Mutating a nanobody against a Hydrogenophaga antitoxin

The target is an MbcA/ParS/Xre antitoxin family protein from Hydrogenophaga sp.

Target sequence: MPEYWTNARPCQHDVEQMAADTFETEQDAAEWLSRPHPMLNHETPLQMAQTEAGAQRVKALLVATKYGGVI

Starting nanobody, numbered sequentially along the chain: QVQLQESGGGLVQSGGSLRLSCAASRNIDSFAMMGWYRQAPGNQRELVASIFIAGGTKYVDSVKGRFTISRDIAENTVYLQMNSLNPEDTAVYYCKGVEVTSTPVDNYWGKGTQVTVSS

The predicted pose of the binder on its target:
């Protein structure tokens, strides 16, 4: 099993919830969460969210996406 | 490549409950999200509830507090517990799985199960 699947952290839950509220569709949120992002050192948002510090970076990126249209 | 099979639909009186199941033909641990959608006659298919890979959930406002999405990874099954049903919940309910391996994403849909709520 993937590590994040069996050892999900509260901060990963928060990032998933925020992504679901940010994107127009659940599929888009799921895709964004699962693909490497240049502003996250080419890690996926869920990989980054395994730590509190990483989760805060992901949340900041989501805020920028919601209000600035950044993908 | 993945088959999703819904079950648990049927006819129920207003105020009643149903539990839908969606069995997958292989492990669901590779899905970025799984979810339940519904389509009433003359309407577009709409999200009801979704569960993401780390366990986060989302619900459409009309079902919050009444419906609960859950999963059993060992059984490769996603559930939708539907309580306090009303006639406006009448629809075909579809299970969806999204797998993000490469581009484009892979979407899998079940064939649907009818839920009919009588007044």
């Amino acid at each position: 099993m993937p590590e994040y699947w069996t050892n999900a952290r509260p901060c990963q839950h928060d990032v998933e919830q925020m992504a679901a509220d940010t994107f127009e569709t659940e599929q888009d949120a799921a895709e964004w969460l699962s693909r490497p992002h240049p502003m996250l050192n080419h890690e996926t948002p869920l990989q980054m969210a395994q730590t509190e510090a990483g989760a805060q970076r992901v949340k900041a990126l989501l805020v920028a996406t919601k209000y600035g249209g950044v993908i | 490549q993945v088959q999703l099979q819904e079950s648990g639909g049927g006819l129920v009186q207003s105020g009643g409950s149903l539990r839908l199941s969606c069995a997958a033909s292989r492990n669901i641990d590779s899905f970025a999200m799984m979810g339940w959608y519904r389509q009433a006659p003359g309407n577009q298919r709409e999200l009801v509830a979704s569960i993401f890979i780390a366990g986060g959930t989302k619900y459409v406002d009309s079902v919050k507090g009444r419906f609960t999405i859950s999963r059993d990874i060992a059984e490769n099954t996603v559930y939708l517990q539907m309580n306090s049903l009303n006639p406006e919940d009448t629809a075909v309910y579809y299970c969806k799985g999204v797998e993000v391996t490469s581009t484009p994403v892979d979407n899998y849909w079940g064939k649907g199960t009818q839920v009919t709520v009588s007044s």

All structures and outcomes here are computed predictions, not lab measurements.

1. The first trial is M33L+I53V. In the binder, CDR1's M33 rests on target A30, while CDR2's I53 touches target W5 and hydrogen-bonds to E16 through its backbone. The pair improves predicted binding and becomes the baseline. L33 now reaches target E26 too, and V53 trades W5 for L46 and adds a backbone bond to R9. The more compact side chains may seat the loops better, though neither is tested alone.

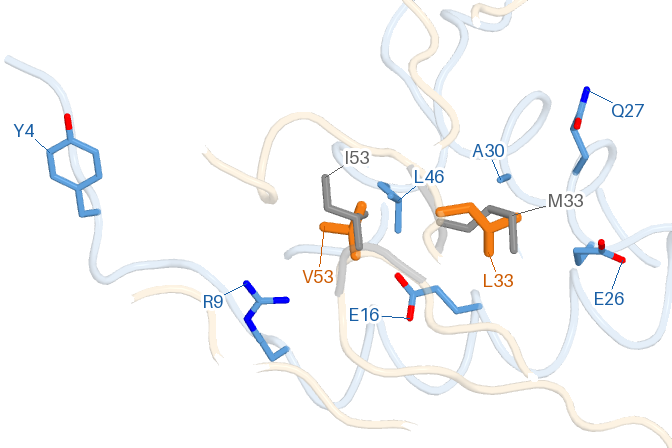
M33L+I53V near target R9, E16, E26, A30 and L46, with old side chains gray, new ones orange and target residues blue. Only one of the repeated predictions is pictured each time, with dashes for its possible hydrogen bonds; only those that persist from model to model count as bonds in the text.

2. S102E+V105L changes CDR3, where S102's backbone bonds to target R35 and V105 sits against Q27 and E31. This form is predicted to perform worse than the baseline. E102 keeps the backbone bond but gains no salt bridge, and L105 shifts from target Q27 to A30. Binder V100 loses its packing on E31 and R35, so the larger residues may disturb the loop.

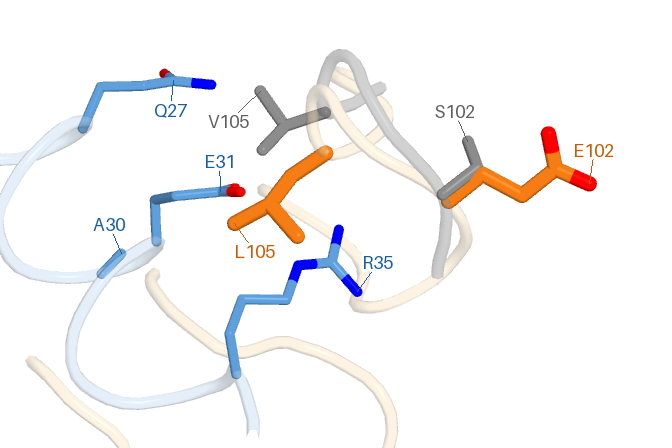
S102E+V105L beside target Q27, A30, E31 and R35.

3. Next is L33I+A54P+T103K. Binder L33 touches target E26 and A30, A54 touches Q12 and backbone-bonds to E16, and T103 hydrogen-bonds to R35. Basically, these push predicted binding sharply downward, and no reliable pose emerges. Proline lacks the backbone NH that could bond to E16, and lysine puts a positive charge near R35, so there are several suspects.

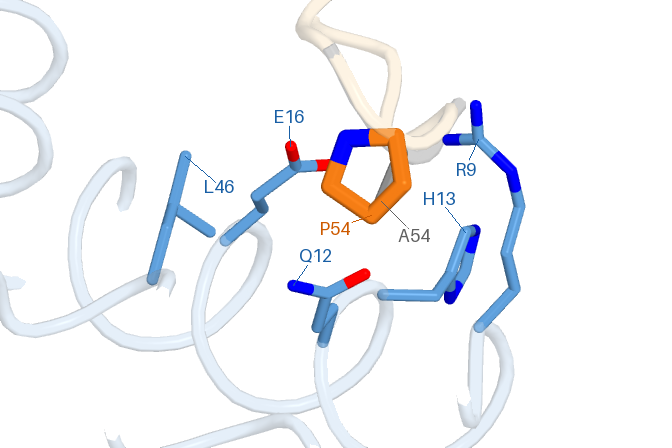
A54P overlaid on the baseline pose, near target Q12, H13 and E16.

4. A54G+G56A+T103S alters binder A54 and G56, both backbone-bonded to target E16, and T103, bonded to R35. In the model, this form grips the target about as tightly, so the baseline stays. Both E16 bonds survive, and A56's methyl settles against target H13 and E16. However, G54 loses Q12, S103 only grazes R35, and binder Y37 and S50 leave E26. Gains and losses probably cancel.

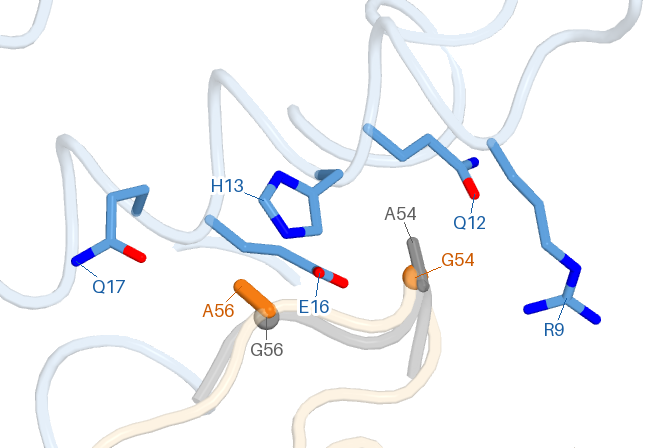
A54G+G56A with target Q12, H13, E16 and Q17.

5. In S50N+T103S, the old CDR2 serine lies against target E26 and the threonine bonds to R35. One would expect this variant to bind about as tightly as the baseline. N50's amide hydrogen-bonds to E26, but the binder's framework residues Y37 and L47 lose that glutamate, and S103 again drops the R35 bond. It looks like an exchange of partners with no net benefit.

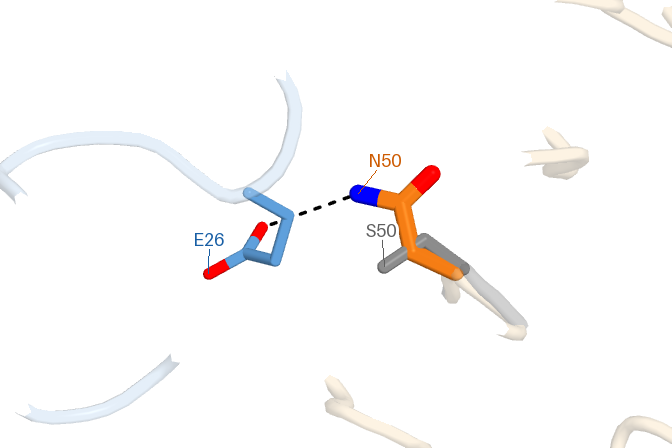
S50N next to target E26.

6. G55R+G56V replaces two CDR2 glycines whose backbones bond to target E16. The predicted outcome is a large loss, with no dependable pose to inspect. Glycine permits tight turns and a close approach to a helix, and these bulky side chains may prevent both.

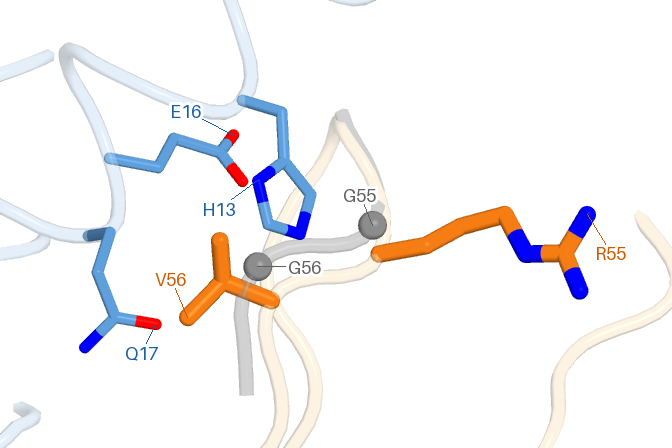
G55R+G56V near target H13, E16 and Q17.

7. S50R+G56R puts arginines where the binder touches target E26 and backbone-bonds to E16. The pair greatly weakens predicted binding, and the binder cannot be placed with confidence. Arginine sounds like a natural partner for glutamate, but there may be no room for it at one or both sites.

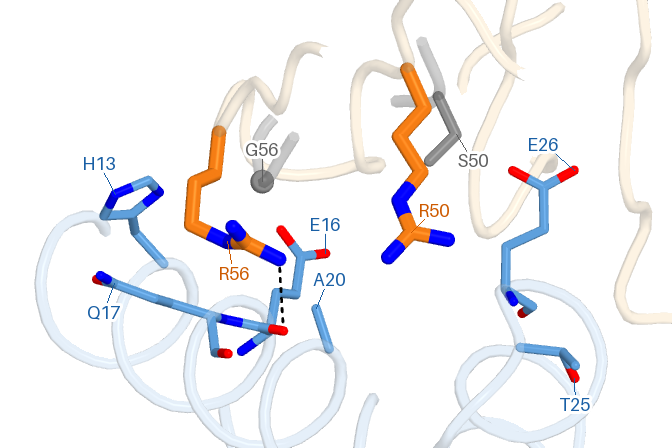
S50R+G56R with target E16, Q17, A20 and E26.

8. Now take F52N+T103D. Binder F52 nestles among target E16, A20, E26, A29, A30 and L33, and T103 bonds to R35. This form is predicted to perform far worse than the baseline and has no trustworthy pose. A small polar amide probably cannot fill the ring's largely nonpolar pocket, although T103D may contribute.

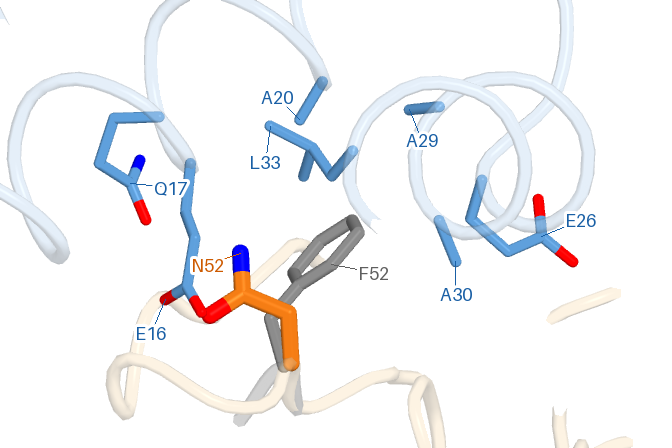
F52N overlaid on the baseline pose, among target A20, A29, A30 and L33.

9. S50I+F52Y+A54S changes the binder serine on target E26, the pocket phenylalanine, and the alanine at Q12 and E16. Basically, the trio sends computed binding far downward, leaving the pose uncertain. Tyrosine's hydroxyl may not fit the pocket, but the branched isoleucine or the new serine could also be responsible.

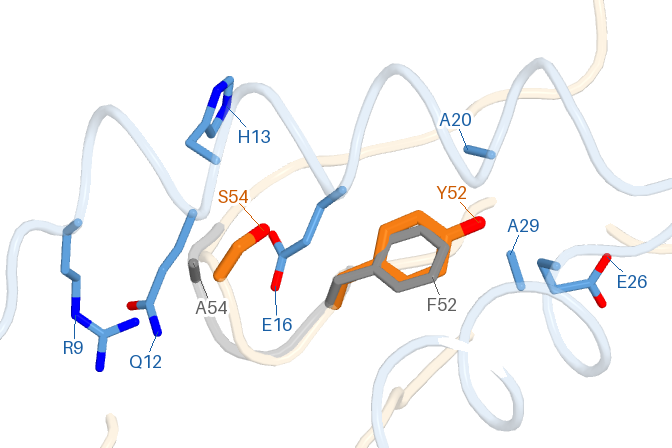
F52Y+A54S overlaid on the baseline pose, near target Q12, E16, A20 and A29.

10. L33R+G55L replaces the binder leucine on target E26 and A30 and a glycine bonded to E16. This form is predicted to grip much less tightly, again without a credible pose. Arginine may be too long and charged to lie against A30, and, as in trial 6, bulk at binder position 55 could distort the turn.

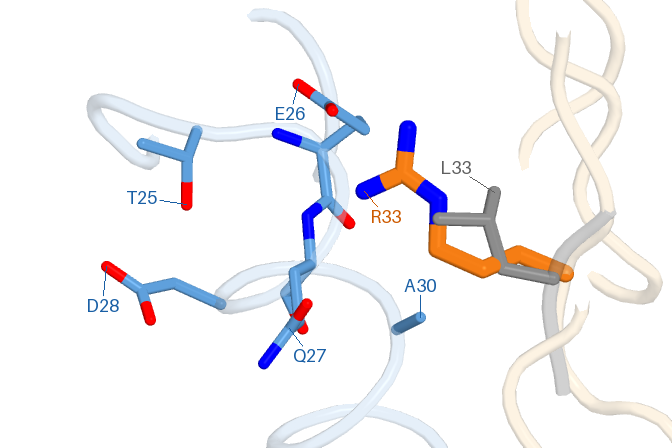
L33R overlaid on the baseline pose, beside target E26, Q27 and A30.

11. With S50P+V105F, the old binder residues touch target E26 and target Q27 and E31, respectively. One would expect this variant to bind far more weakly. P50 still meets E26, and F105 spreads over E31, S34 and R35. Meanwhile, binder F52 loses E26, V100 loses E31 and S102 loses its R35 bond. Proline may strain the CDR2 strand, or the ring may displace its CDR3 neighbors.

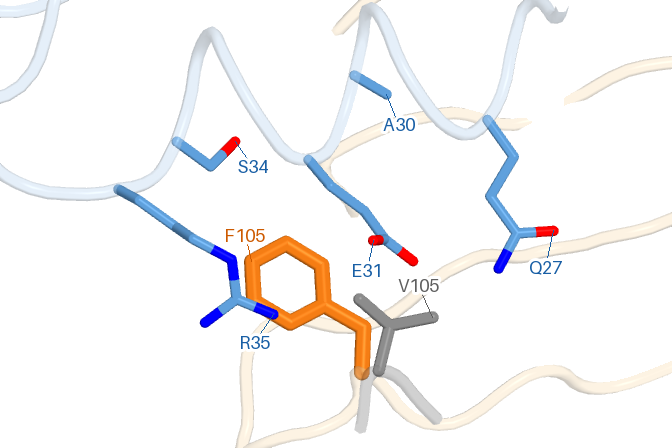
V105F with target Q27, E31, S34 and R35.

12. A54G+G56A+K58R combines the two changes beside target E16 with a swap of binder K58, which hydrogen-bonds to the backbone of target A20. The computed outcome is a gain, and this becomes the baseline. R58 lies along A20 and E26 and forms a salt bridge with D21. A56 touches target H13, E16 and Q17, and binder D29 pairs with target R9, although binder Y37 and L47 lose E26. Arginine's reach plausibly explains the difference from trial 4, but that variant also carried T103S, so K58R is not isolated.

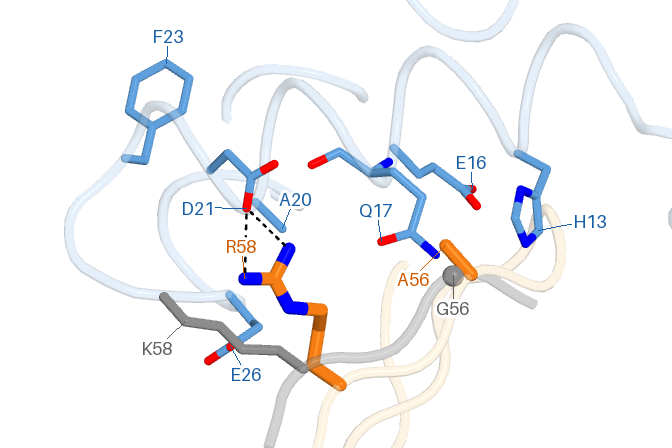
K58R and G56A near target H13, E16, Q17, A20, D21 and E26.

13. A32S+P104R changes two peripheral binder residues: A32 just brushes target A30 and S34, and P104 has no consistent contact. The pair has essentially no effect on predicted binding. S32 hydrogen-bonds to S34, while R104 hardly reaches R35. Binder T101 gains a backbone bond to R35 as S102 and T103 lose theirs, which may offset the new contacts.

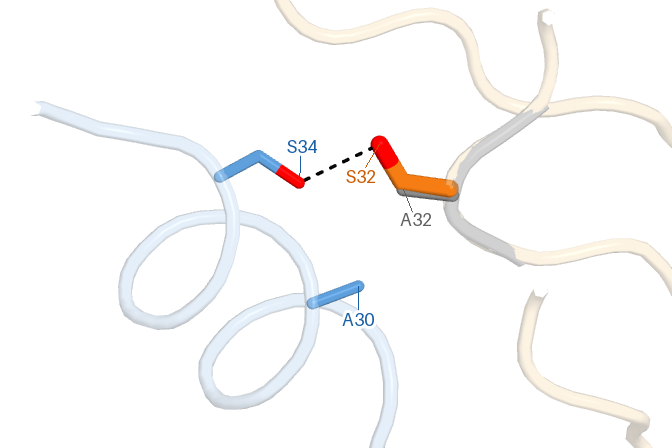
A32S beside target A30 and S34.

14. T103S+P104R+V105T covers the CDR3 threonine bonded to target R35, the neighboring proline, and the valine on E31. In the prediction, this form performs on a par with the baseline. T105 is about valine's size and adds hydrogen bonds to E31 and R35. The backbones of binder T101 and R104 take over R35 from positions 102 and 103. These bonds may be too exposed to water to add much.

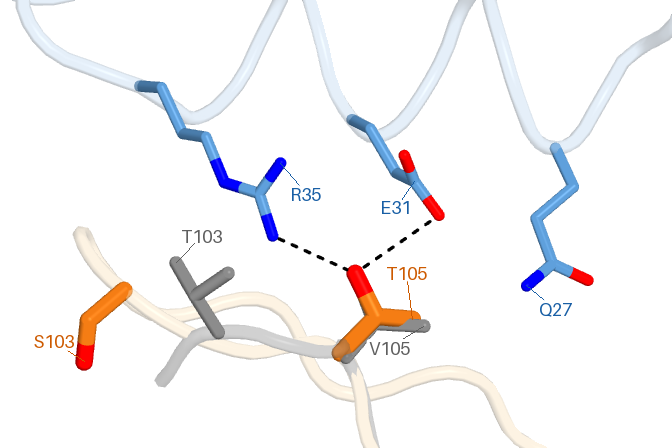
T103S and V105T with target Q27, E31 and R35.

15. S102P+P104R+V105T repeats the last two changes, this time also replacing the serine backbone-bonded to target R35. Basically, predicted binding goes nowhere. Binder P102 and T103 make no bond to R35, but T101, R104 and T105 do, and T105 also bonds to E31. The loop tip seems to have several equivalent ways of holding R35.

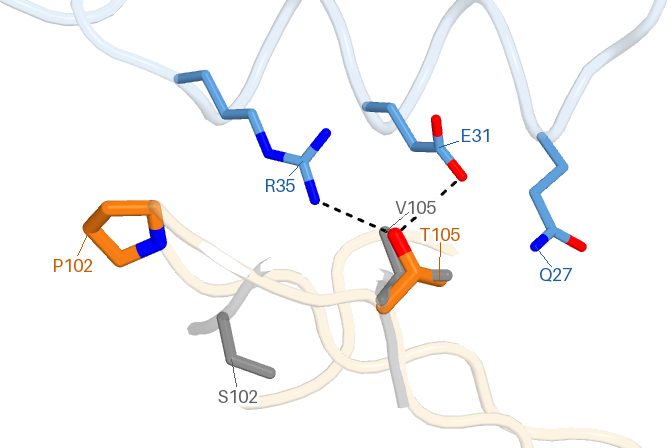
S102P and V105T near target Q27, E31 and R35.

16. D29S+R58F replaces two charged binder residues, which form salt bridges with target R9 and D21, respectively. The modelled variant grips less tightly and is not kept. S29 has no stable contact, F58 retains only E26, and binder V53 and A56 lose R9 and Q17. The missing salt bridges are a likely cause, though their shares cannot be separated.

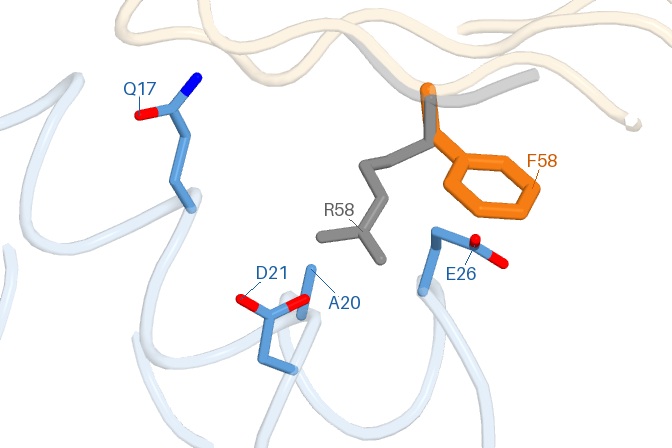
R58F beside target Q17, A20, D21 and E26.

The best design overall comes from trial 12. It carries M33L+I53V+A54G+G56A+K58R, has a confidently modelled interface, and is predicted to bind better than the start.

Its sequence: QVQLQESGGGLVQSGGSLRLSCAASRNIDSFALMGWYRQAPGNQRELVASIFVGGATRYVDSVKGRFTISRDIAENTVYLQMNSLNPEDTAVYYCKGVEVTSTPVDNYWGKGTQVTVSS

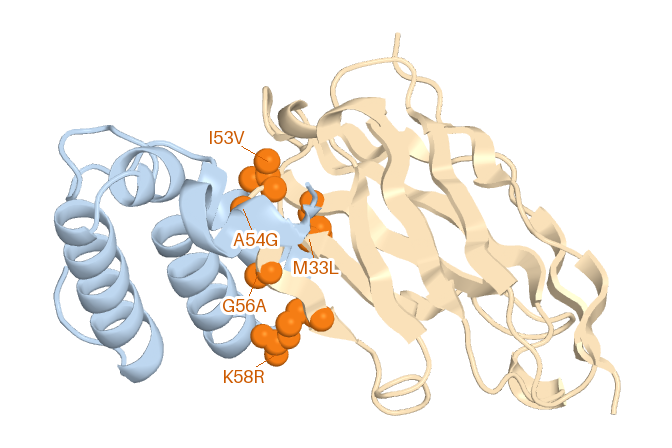
The final complex, with the target pale blue, the binder pale orange and the mutated side chains as orange spheres.

So what does this target want? The predictions favor a snug CDR2, with F52 in the pocket around target A20, A29, A30 and L33, and small residues at binder 54 to 56 (G, G and A) presenting their backbone to E16. They also favor compact hydrophobics at binder 33 and 53 (L and V), with charges on the flanks: binder R58 for target D21 and binder D29 for target R9. Binder 50 accepts small polar S or N. In CDR3, K96 and V98 meet target Q27, and V100 covers E31, S34 and R35. The tip tolerates several substitutions without predicted gain, with V or T suiting position 105.

The changes to avoid, each seen only in combination, are replacing binder F52, bulk at 55, 56 or 105, proline at 54, R, I or P at 50, R or I at 33, and removing the flanking charges.